# Reading an antibody interface with dynein light chain

A lysine at the end of a helix stands out on the target, dynein light chain: three acidic side chains of the starting antibody Fv form salt bridges with it. All structures and binding outcomes here are predictions, with no measurements behind them.

Target: MADKQAETPAPREKLEAQIKSADMTEDMQQESIEVAQEAMSKFTIEKDIAQHIKRTFDERKGPTWHCIVGRNFGSFVTHETKHFIYFYLGHCAILLFKTQ

Starting design: VH: EVQLVESGGGLVQPGGSLRLSCAASGFTFDDYAVHWVRQAPGKGLEWVAGIIIQYDLKYYADSVKGRFTISADTSKNTAYLQMNSLRAEDTAVYYCARGSEENLFVAAYWGQGTLVTVSS VL: DIQMTQSPSSLSASVGDRVTITCRASQFIDNDELAWYQQKPGKAPKLLIYGASTLQSGVPSRFSGSGSGTDFTLTISSLQPEDFATYYCQQLKGGSATFGQGTKVEIK

Predicted complex (target, then binder):
């Protein structure tokens, strides 16, 4: 599947990340994935993973962010333009979006 | 009585492949992370890879990305490290370690290690 | 990548001495991202301290950890014969892990 290279500018190519839907800049999509990978390395409880991601984005990007973490959920949300991502890390689904 | 038993080490030529196994017992395998940490002879510890078993979520050190693949088989309570394109600098004792309940990357329990030698 | 630099790389001490080992990270890390390990020759490492200052169950109280940000310290308040070993710090930031190069504590 993945093949790789002599030179890499950063270890950002994670084979387990799958973006399902995004209205978000490519840089912010990458940051969302990196923050989520960190959260999942620290926390086992999905609520705590979501809290870490939300708080990190509130701090870095300004309020108000919302995050949902789990395996099986439906969602329909209204979000600020260019501030929505839905992705998987392994079998874990992560929804992250901003509202006013 | 957490137990982790590594196997599959041995002598292999540069460019070759090996698969290491870490048989786990004494805990609910799916609830934890398992890590591989290596130590070259006379050298320090180097984290290689980790897997969060519940989500099949995998993490790699830059030195092994693209060459090594970590995996887990929950039906056998066993984690694996598939090592391809081996180099002399991969020569080390490879330890399997289990993450803690409080932080999945803290290596709370360790196996005894298996030696991998990459030499012509 | 975050590099972890331990000081000193080795030291000699007597039973009963107070021993201090430092670990410096190349970037700021949170306290829950720092752990300490002990390794004796021919043995697997053993976790001593996680969260920079919390003793792992079964670790004697003569071990303590302190520090924050980029500078962390492991202290053995009164060195015992079984404490002659190599000690490693480890950072855990960002879903990666990096060990320091180790500090060998030897009998004077």
């Amino acid at each position: 599947m993945a093949d790789k290279q002599a030179e890499t500018p950063a270890p950002r190519e994670k084979l387990e990340a799958q973006i399902k839907s995004a209205d978000m800049t490519e840089d912010m999509q990458q940051e969302s994935i990196e923050v989520a990978q960190e959260a999942m390395s620290k926390f086992t409880i999905e609520k705590d993973i979501a809290q870490h991601i939300k708080r990190t984005f509130d701090e870095r990007k300004g309020p108000t962010w919302h995050c949902i973490v789990g395996r099986n959920f439906g969602s329909f949300v209204t979000h600020e333009t260019k501030h929505f991502i839905y992705f998987y890390l392994g079998h874990c689904a992560i929804l992250l979006f901003k509202t006013q | 009585e957490v137990q982790l038993v590594e196997s599959g080490g041995g002598l292999v030529q540069p460019g070759g492949s090996l698969r290491l196994s870490c048989a786990a017992s004494g805990f609910t395998f799916d609830d934890y992370a398992v890590h591989w940490v290596r130590q070259a002879p006379g050298k320090g510890l180097e984290w290689v890879a980790g897997i969060i078993i519940q989500y099949d979520l995998k993490y790699y050190a830059d030195s092994v990305k693209g060459r090594f693949t970590i995996s887990a088989d929950t039906s056998k309570n066993t984690a694996y490290l598939q090592m391809n394109s081996l180099r002399a600098e991969d020569t080390a004792v490879y330890y399997c370690a289990r993450g803690s309940e409080e932080n999945l990357f803290v290596a709370a329990y360790w196996g005894q290690g298996t030696l991998v030698t990459v030499s012509s | 990548d975050i590099q972890m630099t331990q000081s000193p790389s080795s030291l000699s001490a007597s039973v009963g001495d107070r021993v201090t080992i430092t670990c410096r990270a190349s970037q700021f890390i949170d306290n829950d991202e720092l752990a300490w390990y002990q390794q004796k020759p021919g043995k697997a490492p053993k976790l001593l301290i996680y969260g920079a200052s919390t003793l792992q169950s079964g670790v004697p109280s003569r071990f303590s950890g302190s520090g924050s940000g980029t500078d962390f310290t492991l202290t053995i308040s009164s060195l015992q014969p079984e404490d002659f070993a190599t000690y490693y710090c480890q950072q855990l930031k960002g879903g990666s892990a990096t060990f320091g190069q180790g500090t060998k504590v030897e009998i004077k």

The antibody's heavy and light chains are marked H: and L:, and target residues have no prefix. Numbering is sequential along each chain. The starting design is the first lead.

## 1. H:Y55T + H:L104F + L:G95A

Are these mutations predicted to compromise binding?

Result: Yes, severely. In the current lead, H:Tyr55 of CDR-H2 rests against Met40, Arg71 and Cys92, hydrogen-bonds to Glu46 and pairs its backbone with His91. H:Leu104 touches Thr44, while L:Gly95 only grazes the helix. Threonine probably cannot span the tyrosine's site, but the candidate has no reliable pose to show which change matters.

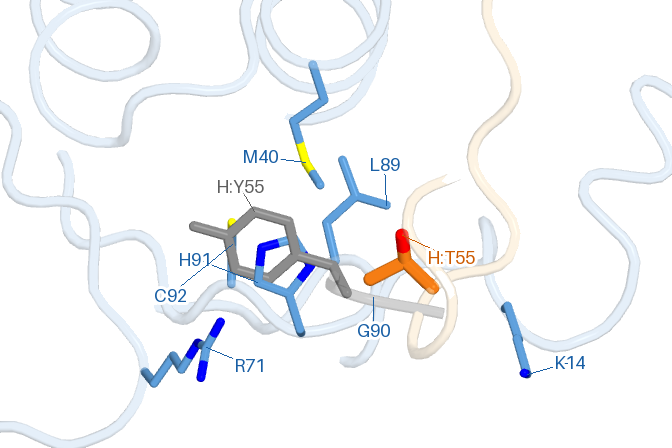
H:Y55T is shown with the old side chain gray, the new one orange and target residues, including Met40, Arg71 and Cys92, blue. Throughout, dashed lines are the polar contacts of just the one model drawn; the text goes by what most predictions agree on, which may be fewer bonds.

## 2. H:Y55N + H:K58H + L:D30I

Does this combination impair modelled binding?

Result: Yes, greatly, and no dependable binding geometry emerges. Besides the tyrosine ring, it removes H:Lys58, which lies against Glu16, and the charge with which L:Asp30 pairs with Lys42. Any of these losses could contribute.

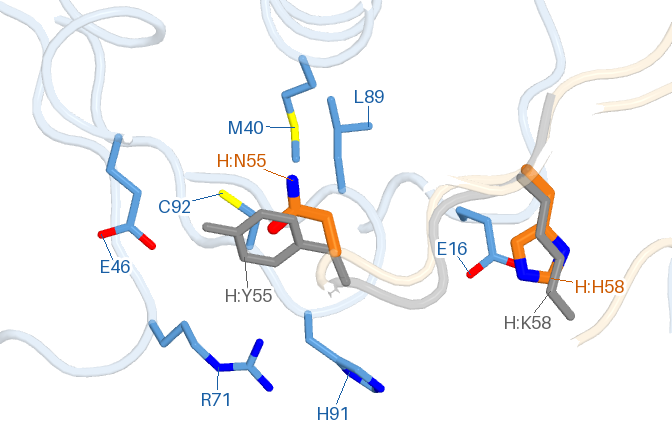
H:Y55N + H:K58H is overlaid on the earlier pose, near Glu16, Met40, Glu46 and Arg71.

## 3. H:F105G

Is this candidate expected to be a poorer binder than the current lead?

Result: No, it is a better predicted binder and becomes the lead. In CDR-H3, H:Phe105 leans on Ser41, whereas glycine makes a backbone-to-backbone hydrogen bond with it. H:Asn103 and H:Leu104 gain contact with Lys42, the latter also bonding through its backbone, although H:Ile52 leaves Met40. Removing the ring may let this version of the loop settle closer to the helix end.

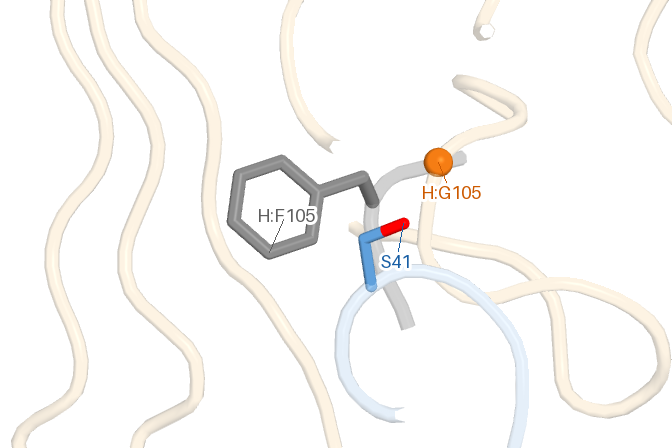
H:F105G is shown beside Ser41.

## 4. H:Y55R + H:D56P + L:G94S

Relative to the current lead, is predicted binding tighter or looser?

Result: Much looser, and the antibody cannot be placed with confidence. H:Asp56 and L:Gly94 hardly reach the target in the lead, unlike H:Tyr55. Arginine would bring positive charge near Arg71, and proline could distort CDR-H2, but their effects cannot be separated.

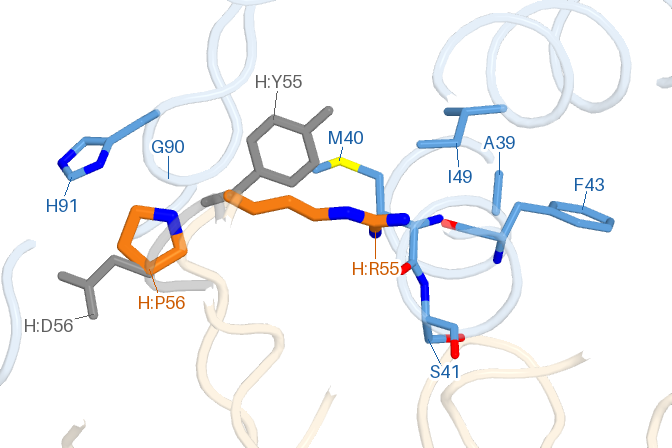
H:Y55R + H:D56P is overlaid on the earlier pose, with Met40, Phe43, Gly90 and His91.

## 5. H:D31G + H:Y55E + L:G95L

Claim: this candidate and the current lead are predicted to bind about equally. True or false?

Result: False; computed binding is far worse, with no trustworthy pose. In the lead, H:Asp31 only brushes Thr44, as L:Gly95 does Ser41. Glutamate at H:55 is a plausible culprit, since it would replace aromatic packing with a negative charge near Glu46.

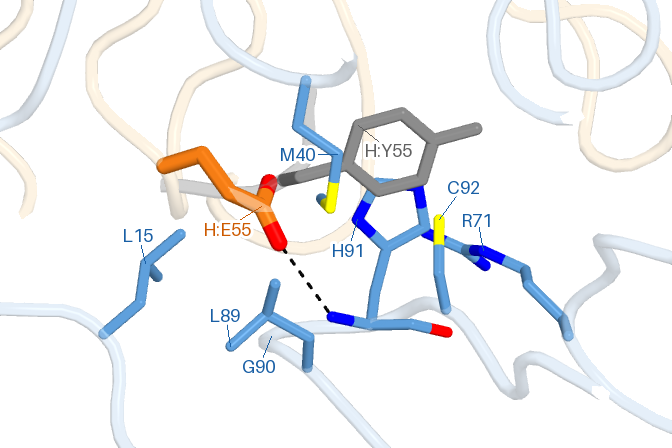
H:Y55E is shown among Met40, Arg71, Leu89 and Cys92.

## 6. H:Y59F + H:E102Y + H:L104S

Do these mutations weaken the modelled interaction?

Result: Yes, sharply, leaving the pose uncertain. Phenylalanine lacks the hydroxyl that H:Tyr59 offers to the Gln37 backbone. Serine is probably too small to reproduce the packing of H:Leu104 across Lys42, Phe43 and Thr44. H:Glu102 has little contact to lose, though tyrosine adds bulk there.

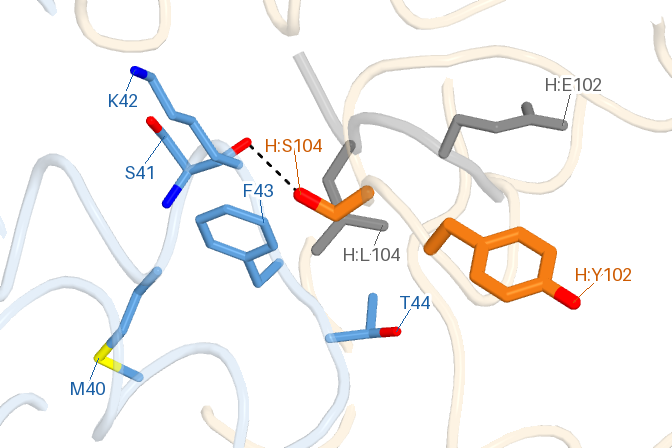
H:L104S + H:E102Y is shown along the target stretch from Met40 to Thr44.

## 7. H:L104N

Is this single mutation predicted to compromise binding?

Result: Yes, severely. Leucine covers Lys42, Phe43 and Thr44 and shares a backbone hydrogen bond with Lys42. Asparagine is similar in size but polar, and in this loop sequence it apparently fails to make up for the nonpolar packing. No reliable pose is available to confirm that.

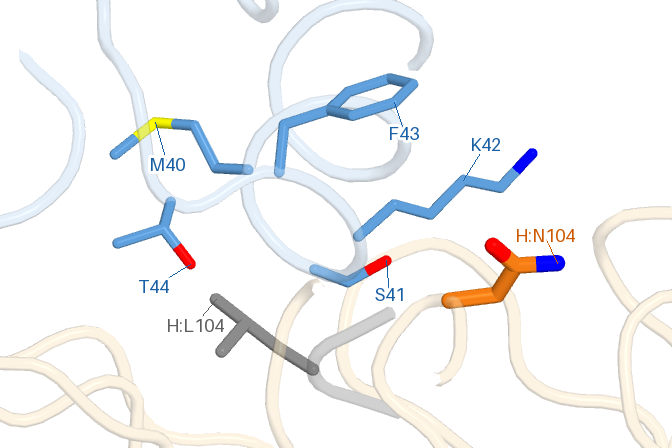
H:L104N is overlaid on the earlier pose, beside Lys42, Phe43 and Thr44.

## 8. H:N103Q + H:L104N + L:A97I

Does this combination impair computed binding?

Result: No, predicted binding improves, and all three mutations carry forward. H:Asn104 now hydrogen-bonds to the backbones of Met40 and Phe43 and to Thr44, while keeping the backbone bond with Lys42. Residue H:103 trades packing against Lys42 for a bond from its backbone to Thr44, which the backbones of H:Ser100 and H:Glu102 also engage. H:Ile52 returns to Met40.

Since H:L104N fails alone, its value depends on its companions. H:Gln103, L:Ile97 or both may position the loop so that the amide finds partners, even though L:Ile97 makes no lasting target contact.

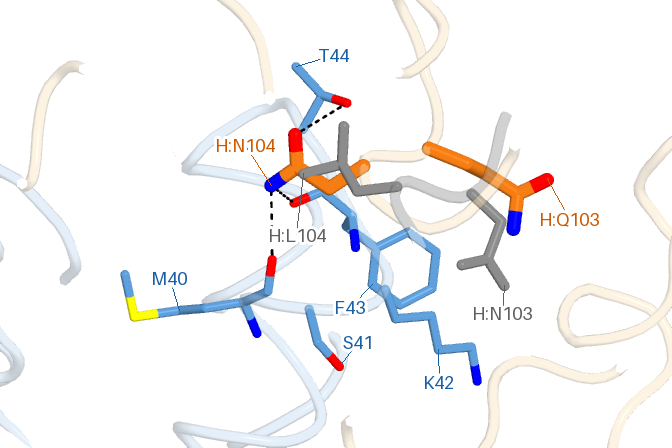
H:L104N + H:N103Q is shown with Met40, Lys42, Phe43 and Thr44.

## 9. H:G105F + L:I29L + L:S96T

Is this candidate a poorer predicted binder than the current lead?

Result: No, it is modelled as a better one and takes the lead. The restored phenylalanine presses against Ser41 and keeps the backbone bond seen with glycine. H:Gln103 gains a hydrogen bond to the Lys42 backbone, and L:Gly94 one to Glu38, while H:Asn104 gives up its Lys42 bond and Phe43 packing.

The remodelled loop seems able to accommodate both ring and backbone bond. Neither light-chain mutation steadily touches the target, but either could help indirectly.

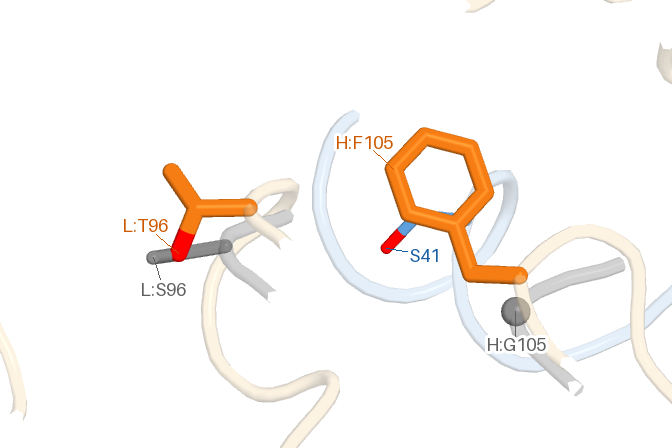
H:G105F + L:S96T is shown with Ser41.

## 10. H:D56K + H:Q103H + L:G95L

Is this candidate expected to bind more tightly or more loosely than the current lead?

Result: More loosely, by prediction. H:Lys56 reaches His91, and H:His103 keeps the glutamine's hydrogen bonds while shifting its packing from Lys42 to Phe43. L:Leu95 meets Gln37 but loses the glycine's backbone bond to Ser41, and L:Gly94 switches from Glu38 to Ser41. Disturbing CDR-L3 may cost more than the new packing provides.

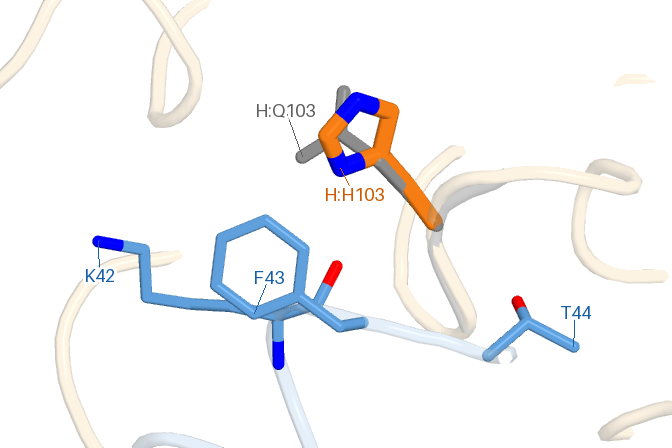
H:Q103H is shown beside Lys42, Phe43 and Thr44.

## 11. H:F105P

Does this mutation weaken the predicted interaction?

Result: Yes, drastically, and no convincing pose remains. Both glycine and phenylalanine can form a backbone hydrogen bond with Ser41 here. Proline has no backbone NH and restricts the loop's shape, either of which could explain the loss.

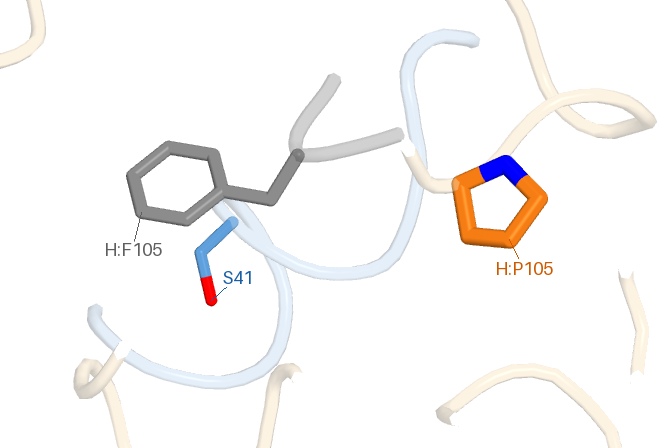
H:F105P is overlaid on the earlier pose, next to Ser41.

## 12. H:Y55M

Claim: this candidate matches the current lead in predicted binding. True or false?

Result: False; it is predicted to bind worse. Methionine preserves contact with Met40, Arg71 and Cys92 and the backbone bond with His91. It loses the packing against Glu46 and His91 and the hydrogen bond to Glu46, and the L:Gly94 bond to Glu38 also goes. Although H:Gln54 and H:Leu57 gain contacts, a flexible nonpolar side chain appears to do only part of tyrosine's job.

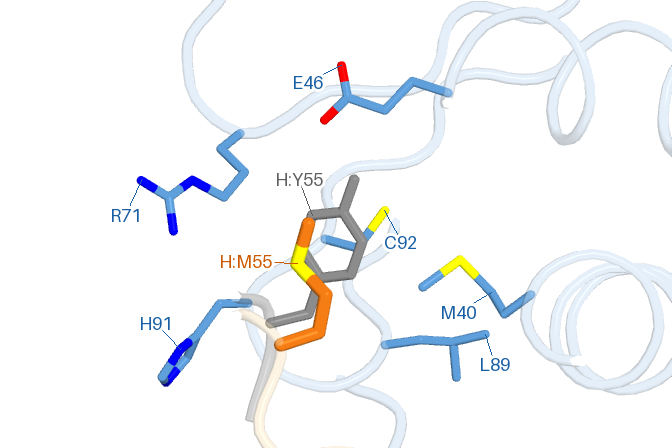
H:Y55M is shown among Met40, Glu46, Arg71, His91 and Cys92.

## 13. H:V34A + H:N104D + H:A107L

Are these mutations expected to compromise binding?

Result: Yes, heavily. H:Asp104 still holds Thr44 but loses the bonds to the Met40 and Phe43 backbones, probably because a carboxylate cannot donate hydrogen bonds to carbonyls as an amide can. The bonds from H:Phe105 to Ser41 and L:Gly94 to Glu38 also disappear. Positions H:34 and H:107 make no persistent target contact but could alter loop support.

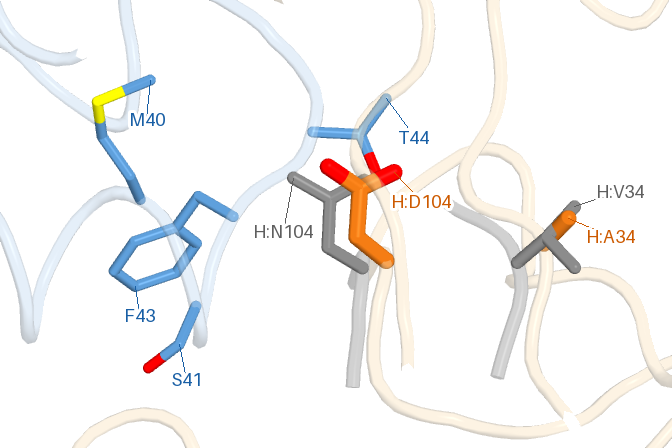
H:N104D + H:V34A is shown with Met40, Ser41, Phe43 and Thr44.

## 14. H:Y55L + H:S100G + H:F105N

Does this set impair modelled binding?

Result: Yes, greatly, and the antibody shifts on the target. H:Leu55 lies against Leu15, Met40 and Leu89 without the tyrosine's hydrogen bonds. H:Asn105 leaves Ser41 for Lys42, while H:Gly100 retains the backbone bond to Thr44. H:Ile52 and H:Leu57 both lose Met40. New contacts, including a salt bridge from H:Asp31 to Arg71, apparently cannot compensate.

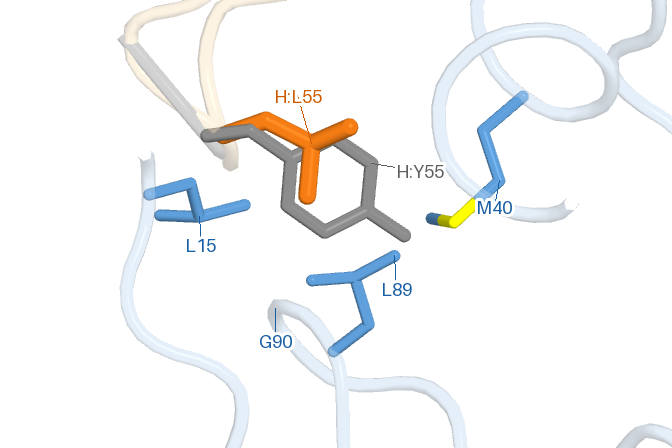
H:Y55L is shown near Leu15, Met40 and Leu89, with the old binder overlaid on the new pose.

## 15. L:D32H

Is this candidate predicted to be a poorer binder than the current lead?

Result: No, predicted binding is about equivalent, and the lead stays unchanged. Histidine keeps the aspartate's contact with Phe43 but drops its salt bridge to Lys42. That bridge may be dispensable because L:Asp30 and L:Glu33 also pair with the lysine.

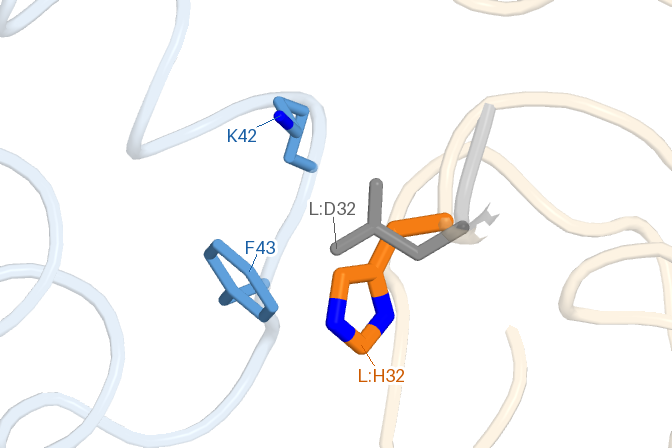
L:D32H is shown beside Lys42 and Phe43.

## What this target wants

Candidate 9 is the best overall, with far better predicted binding than the start. It carries H:N103Q + H:L104N + L:I29L + L:S96T + L:A97I, and H:105 is phenylalanine again.

Final design: VH: EVQLVESGGGLVQPGGSLRLSCAASGFTFDDYAVHWVRQAPGKGLEWVAGIIIQYDLKYYADSVKGRFTISADTSKNTAYLQMNSLRAEDTAVYYCARGSEEQNFVAAYWGQGTLVTVSS VL: DIQMTQSPSSLSASVGDRVTITCRASQFLDNDELAWYQQKPGKAPKLLIYGASTLQSGVPSRFSGSGSGTDFTLTISSLQPEDFATYYCQQLKGGTITFGQGTKVEIK

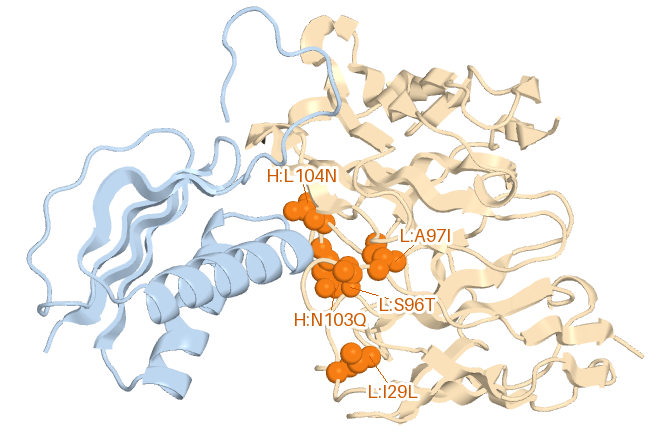
The whole final complex is shown with the target pale blue, the binder pale orange and side chains that differ from the start as orange spheres.

The predictions favor two anchors. One is tyrosine at H:55, with a ring to lie against Met40, Arg71 and Cys92 and a hydroxyl for Glu46. Nonpolar H:Ile52 and H:Leu57 help cover Met40, and H:Tyr59 bonds to the Gln37 backbone.

The other is a CDR-H3 that hydrogen-bonds along Met40 to Thr44. A neutral amide suits H:104 in the company of H:Gln103 and L:Ile97, though not as a lone change. Position H:105 needs a backbone able to reach Ser41, with glycine or phenylalanine serving according to context. On the light chain, acidic residues surround Lys42, although the charge at L:32 appears optional, and the glycines at L:94 and L:95 bond to the helix through their backbones.

The predictions argue against replacing H:Tyr55 or placing proline at H:105. Aspartate at H:104 and larger residues at L:95 also look unfavorable, though both appear only alongside other mutations.